# Fitting a nanobody to an Hpt domain protein from Leptonema

We began with a nanobody of 124 residues that the prediction could not seat with any confidence on its target, an Hpt domain protein from Leptonema. All the structures and binding outcomes here were estimated by computation, and none was measured.

The target sequence: MSRIRLEVSKELEDIMPLFLDTVSKNISSIHDALQSGDFETVRTLGHRMKGAGGGYGFDRVTELGREIEIAAKESNAARCRSLNEELSQLMANTDIVFVDKPL

The starting nanobody: QVQLQESGGGLVQAGDSLRLSCAASGRTSSIGAMGWFRQAPGKEREFVAGIGRSGRRTHYADFVKGRFTISRDNVKNTVYLQMNSLKPEDTAVYYCAADLFNIFGVDPEYVDYWGQGTQVTVSS

Co-folded model of the target and the binder:
Amino acid sequence: MSRIRLEVSKELEDIMPLFLDTVSKNISSIHDALQSGDFETVRTLGHRMKGAGGGYGFDRVTELGREIEIAAKESNAARCRSLNEELSQLMANTDIVFVDKPL
Amino acid sequence: QVQLQESGGGLVQAGDSLRLSCAASGRTSSIGAMGWFRQAPGKEREFVAGIGRSGRRTHYADFVKGRFTISRDNVKNTVYLQMNSLKPEDTAVYYCAADLFNIFGVDPEYVDYWGQGTQVTVSS
């Protein structure tokens, strides 16, 4: 899979490691919640991923978060798992580049 | 990893002013947006005001109508809510909120850290 380049404001550089760690933990929590049928946790984490994508201009994260939230409301475990795997692959294949731009 | 401690609540009369403070401690360099929510008895927690990491972006709930002002001191890691012209309907527990993503939406589900809350009671 080819690498994706995401340009992020330099003003966010010092919190970017925490952002990436939080996304990673959310992916794991969604996985665990699906194993126990906890769709409310999946919905909540999807909703938060949707907002997080917007804050960093990471449109694909926004879209995946939205789709996870929708699938969780429908109790669609297979769809949630597929979307969560796609989110995991996206994060593994994205390079962050800090640039001079306003928030 | 981040703790939020509110102060400045109390009992006041309608028309009075109060200033709430929220001091952040711990990994404060990781905090994006900060703000305030409130919860009256029997009601859901509702957004009051938010401020972005730089302090330049602010957002207020419609019921504020210019009575409240949010500000932020990043040297002290403290957010303030100046509340003027208080009304009995402002009576609530006020919660400091912070998020890691600097997105501070009106939805409490975006909040990563909450304070313990401070009571504001406005008598007529």

Residues are numbered sequentially along each chain, without an antibody numbering scheme. Each mutant was built on the best design up to that point, which I will call the parent sequence, and compared with it.

## CDR1 and the CDR3 loop

After S29R, in CDR1, the binder was predicted to hold the target about as tightly as the parent sequence did. A small polar side chain became a long, positive one, but neither version had a reliable pose, and serine stayed.

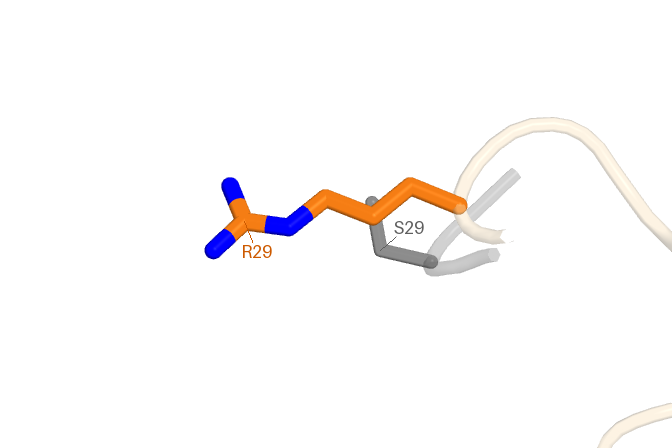
Binder edit S29R, with the old side chain gray and the new one orange; target residues, blue in other close-ups, are too distant to be drawn. Only one of the repeated predictions is pictured each time, with dashes for its possible hydrogen bonds; the text goes by what most predictions agree on, which may be fewer bonds.

With F101E+I103L, in CDR3, the binder showed a loss in predicted affinity. An aromatic ring gave way to a carboxylate, and a nearby hydrophobic side chain changed its branching. With no dependable pose on either side, we cannot blame a particular edit or contact, and both edits were dropped.

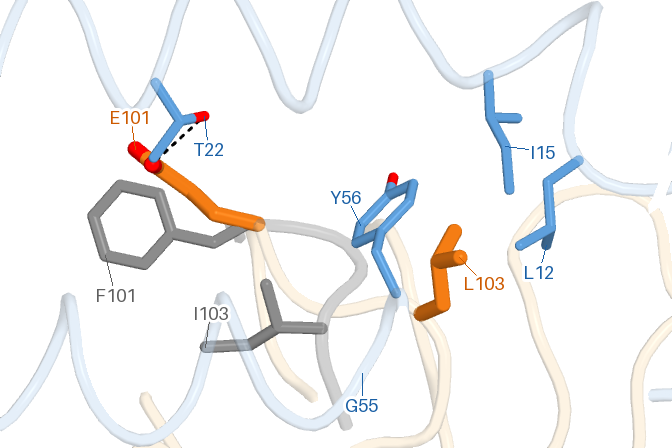
Binder edits F101E+I103L near target L12, I15, T22, G55 and Y56, with the old binder laid onto the new pose.

The predicted effect of Y110K was weaker binding. This CDR3 edit replaced a broad ring with a flexible, charged chain. Neither design settled convincingly on the target, so contacts could not explain the loss. Tyrosine was retained.

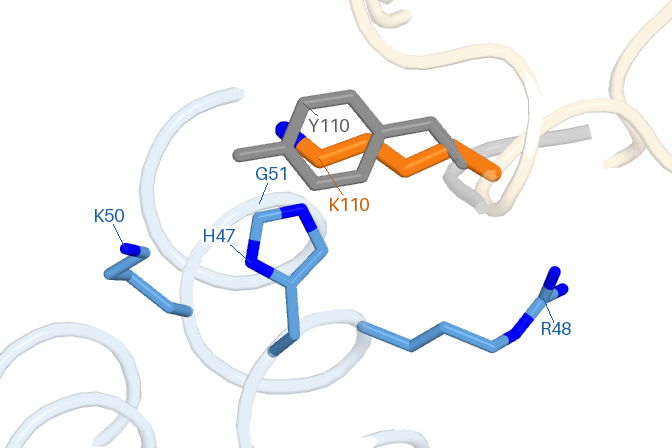
Binder edit Y110K beside target H47, R48, K50 and G51.

Next came F104N, and modelled binding rose sharply. The nanobody now took a definite pose, with its N104 just grazing target G54 and G55. Glycines leave the helix backbone exposed, and a small amide may have fitted there more easily than a bulky phenyl ring. So light a contact suggests that the gain came from removing an obstacle. This mutant became the parent sequence.

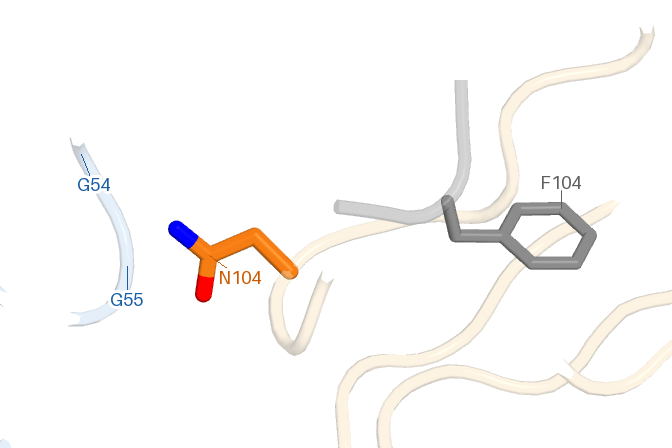
Binder edit F104N beside target G54 and G55, with the old binder laid onto the new pose.

Under S29R, tried on this new background, predicted binding was essentially preserved. Serine had brushed target D14, while arginine brushed both D14 and I15 without forming the salt bridge its charge might suggest. Elsewhere, the backbone hydrogen bond from binder F101 to target Y56 disappeared. The edit was not kept.

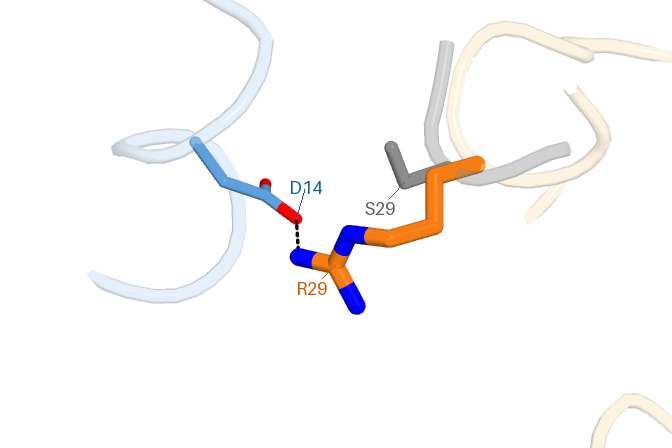
Binder edit S29R near target D14.

After F101L+N104Q, the modelled binder held on more loosely than the parent sequence. Binder F101 had nestled among target F19, T22, V23, R48, M49 and A52, its backbone hydrogen-bonded to Y56. Leucine kept only F19, T22 and A52, and the longer glutamine found no steady partner.

Nearby, binder N102 lost its packing on target A52 and binder I103 on target Y56, although binder Y110 gained contact with target H47. The loop seems to have been seated less well, but we cannot separate the two edits, and neither went forward.

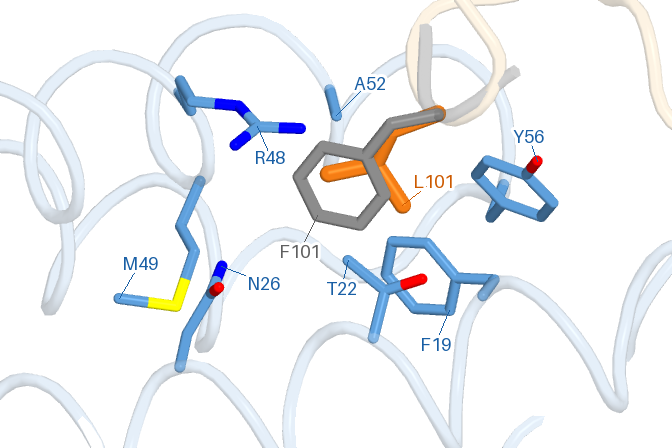
Binder edit F101L among target F19, T22, N26, R48, M49, A52 and Y56.

With N102M, computed affinity fell far below that of the parent sequence. The asparagine had hydrogen-bonded to the backbone of target G51 and rested against A52. Methionine's side chain cannot donate such a bond, which may be why the mutant had no reliable pose. It was set aside.

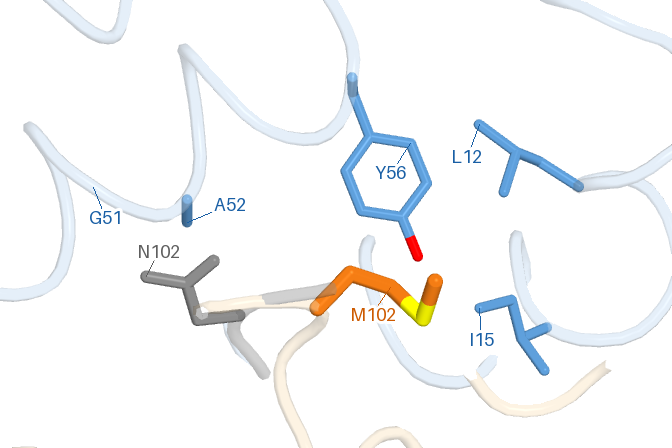
Binder edit N102M with target L12, I15, G51, A52 and Y56.

## Charged residues in CDR2 and CDR3

The expected effect of R56L+N104P was much weaker binding. Binder R56, in CDR2, had only skimmed target L103, as binder N104 had skimmed the two glycines, yet the mutant could not be placed with confidence. Proline may have distorted CDR3, or the lost charge may have mattered. Both edits were discarded.

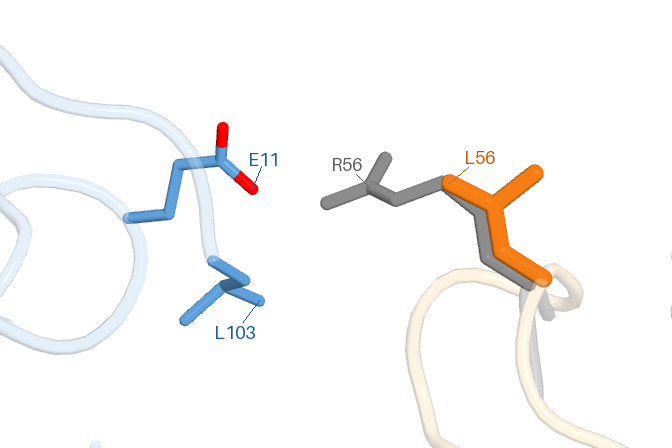
Binder edit R56L near target E11 and L103, with the mutant laid onto the earlier design's pose.

When R53K+D99G was tried, predicted binding dropped steeply. Binder R53 had formed a salt bridge with target D14 and leaned on I15, while binder D99 had paired with target R48. Lysine keeps the charge but lacks arginine's broad hydrogen-bonding head, and glycine removes the acid and loosens the backbone. Either could have cost the mutant its defined pose, and the parent sequence stood.

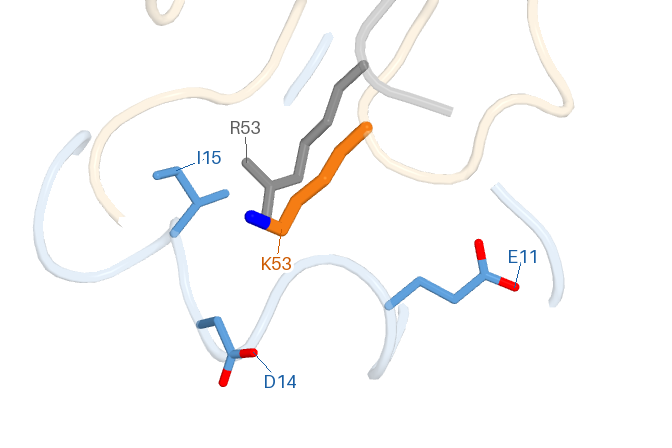
Binder edit R53K beside target E11, D14 and I15.

## The edge and centre of the interface

Under S29R+L100M, predicted binding improved. The contacts do not explain why: binder S29 had brushed target D14 and binder L100 had lain against target L18, whereas neither new residue made a lasting contact. Since S29R alone had changed little on this background, the gain probably involved L100M, by itself or with the arginine. Both edits entered the parent sequence.

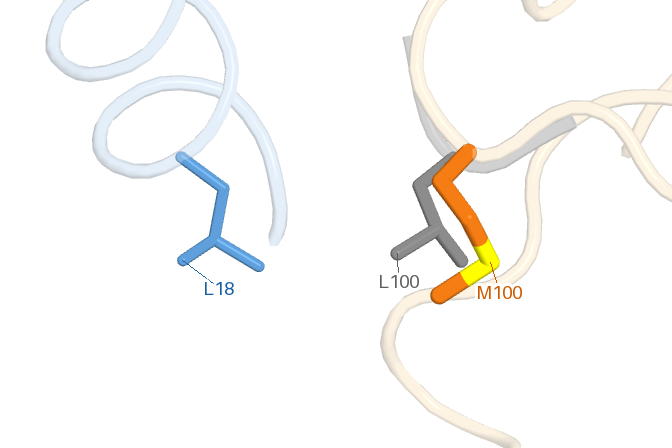
Binder edit L100M near target L18.

After N102M on the updated parent sequence, the binder was predicted to hold on far more loosely. This time there was a pose to inspect. Methionine lay against target G51, but the hydrogen bond to that residue's backbone and the packing on target A52 were gone. Nonpolar contact apparently could not replace a well-placed amide, so asparagine stayed.

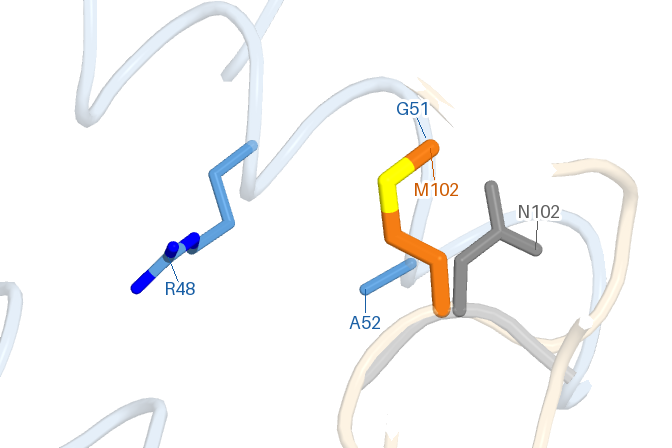
Binder edit N102M beside target R48, G51 and A52.

With I103L, the binder showed a large loss in computed affinity. Its isoleucine had sat against target L12, G55 and Y56, and leucine kept all of these while adding I15, so the contacts alone do not account for the result. Perhaps isoleucine's branch next to the backbone helped shape the loop. The edit was rejected, a reminder that touching more of the target need not mean fitting it better.

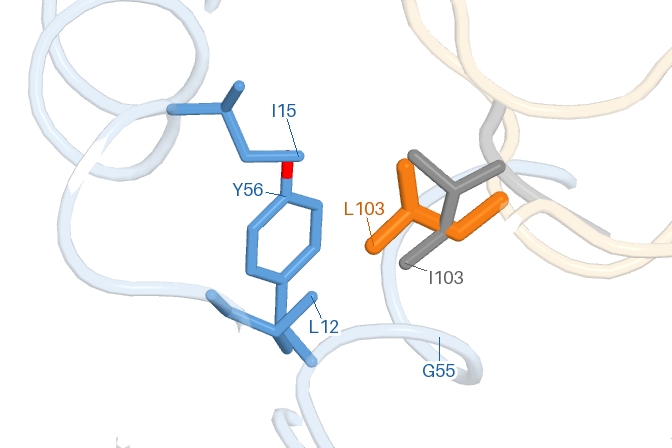
Binder edit I103L among target L12, I15, G55 and Y56.

## CDR2 and the target surface around E11 and L12

The predicted effect of S54Y was stronger binding. Serine had scarcely reached target L103. Tyrosine packed against both L12 and L103 of the target and hydrogen-bonded to the backbone of E11. A ring tipped with a hydroxyl plausibly suited this mix of leucines and accessible backbone, even though binder I103 gave up its own contact with target L12. The edit was carried forward.

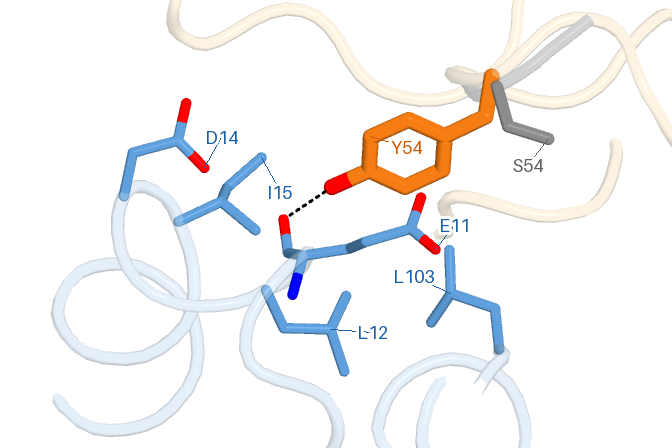
Binder edit S54Y with target E11, L12, D14, I15 and L103.

## CDR3 against the target helices

N102M was then tried with that tyrosine in place, and modelled binding fell heavily. In the parent sequence, asparagine still bonded to the backbone of target G51 and packed against A52; with methionine, no trustworthy pose remained. The added CDR2 contacts evidently could not compensate, and the edit was dropped.

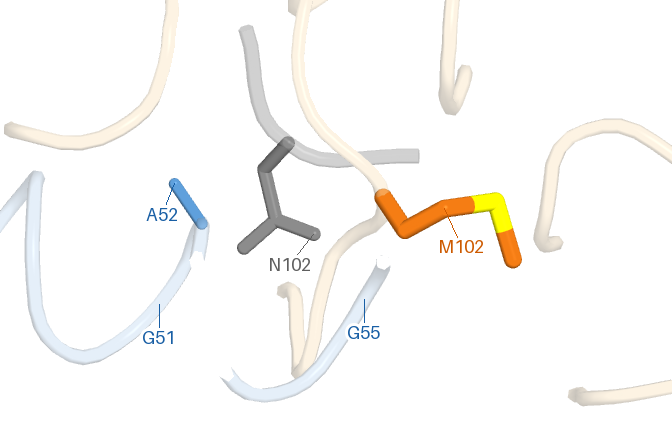
Binder edit N102M beside target G51, A52 and G55.

Under F101L, predicted binding was roughly preserved. Leucine lost touch with target V23 and M49 but kept F19, T22, R48 and A52, along with the backbone hydrogen bond to Y56. Binder E109 also gained a hydrogen bond to target H47. The ring thus seemed dispensable here, and the earlier loss with F101L+N104Q may have reflected the glutamine or the different background. With no clear gain, phenylalanine stayed.

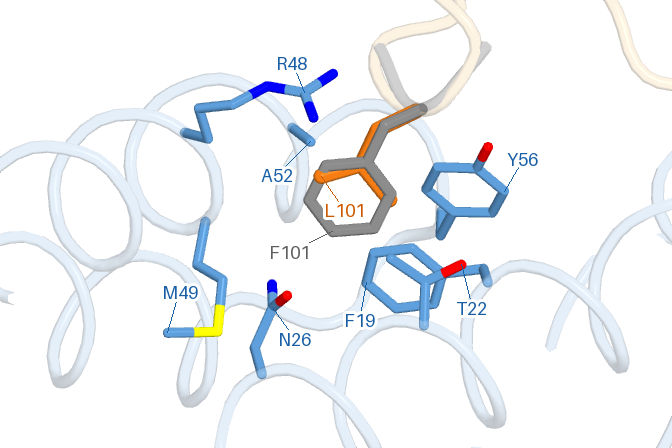
Binder edit F101L among target F19, T22, N26, R48, M49, A52 and Y56.

After D99G+I103M, the binder's computed hold was far looser than that of the parent sequence. Binder D99 had supplied a salt bridge to target R48, and binder I103 had fitted against target G55 and Y56. The mutant had no settled pose and was discarded. Both mutants containing D99G fared badly, but that edit was never tested alone, and binder position 103 was itself sensitive.

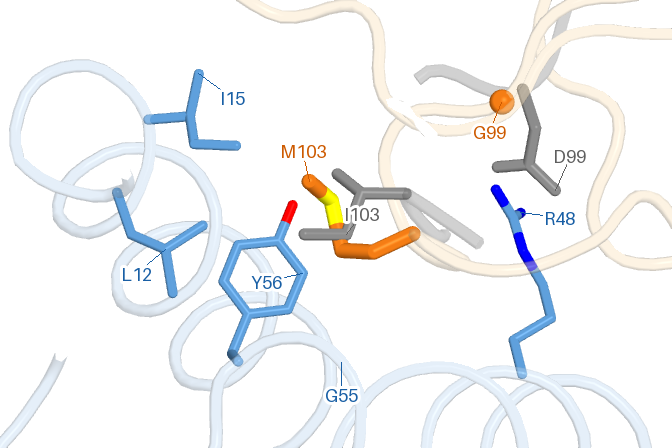
Binder edits D99G+I103M with target L12, I15, R48, G55 and Y56.

## The interface as a whole

The best design carried S29R+S54Y+L100M+F104N. It had a confidently modelled interface and was predicted to bind far better than the start.

Its sequence: QVQLQESGGGLVQAGDSLRLSCAASGRTRSIGAMGWFRQAPGKEREFVAGIGRYGRRTHYADFVKGRFTISRDNVKNTVYLQMNSLKPEDTAVYYCAADMFNINGVDPEYVDYWGQGTQVTVSS

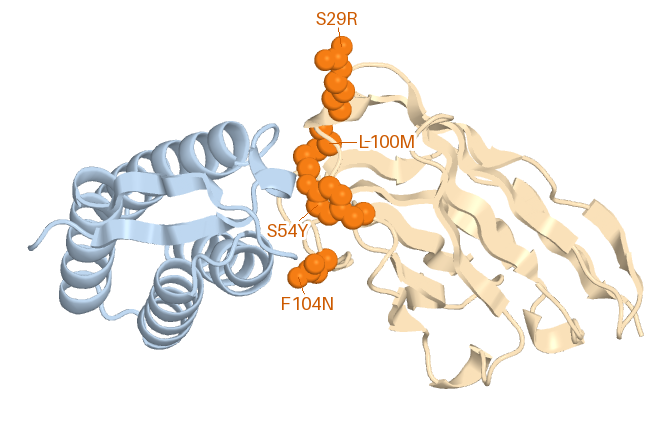
The final complex, with the target pale blue, the binder pale orange and the side chains that differ from the start as orange spheres.

So what did this target want? The predictions favored a CDR3 with a hydrophobic residue at 101, phenylalanine or, in the final background, leucine, against the target patch around F19, T22 and A52. They favored asparagine at 102 to reach the backbone of target G51, isoleucine at 103 against target G55 and Y56, and a compact asparagine at 104 beside the glycines. In CDR2, they preferred tyrosine to serine at 54, against target L12 and L103. Binder R29 and M100 helped as a pair, without steady contacts to explain it.

Complementary charges surrounded this centre, though their individual contributions were not isolated. Binder R53 and R56 paired with target D14 and E11, respectively, binder D99 and D112 with target R48, and binder E109 with target R43. Binder D107 hydrogen-bonded to target H47, while binder Y110 bonded to target R43 and lay across T44, H47 and R48.

The predictions argued against methionine at binder position 102, leucine at 103, phenylalanine at 104 and, on the uncertainly posed start, lysine at 110. Less directly, the paired edits cautioned against proline or glutamine at 104, an acid at 101, and disturbing the binder's R53, R56 or D99.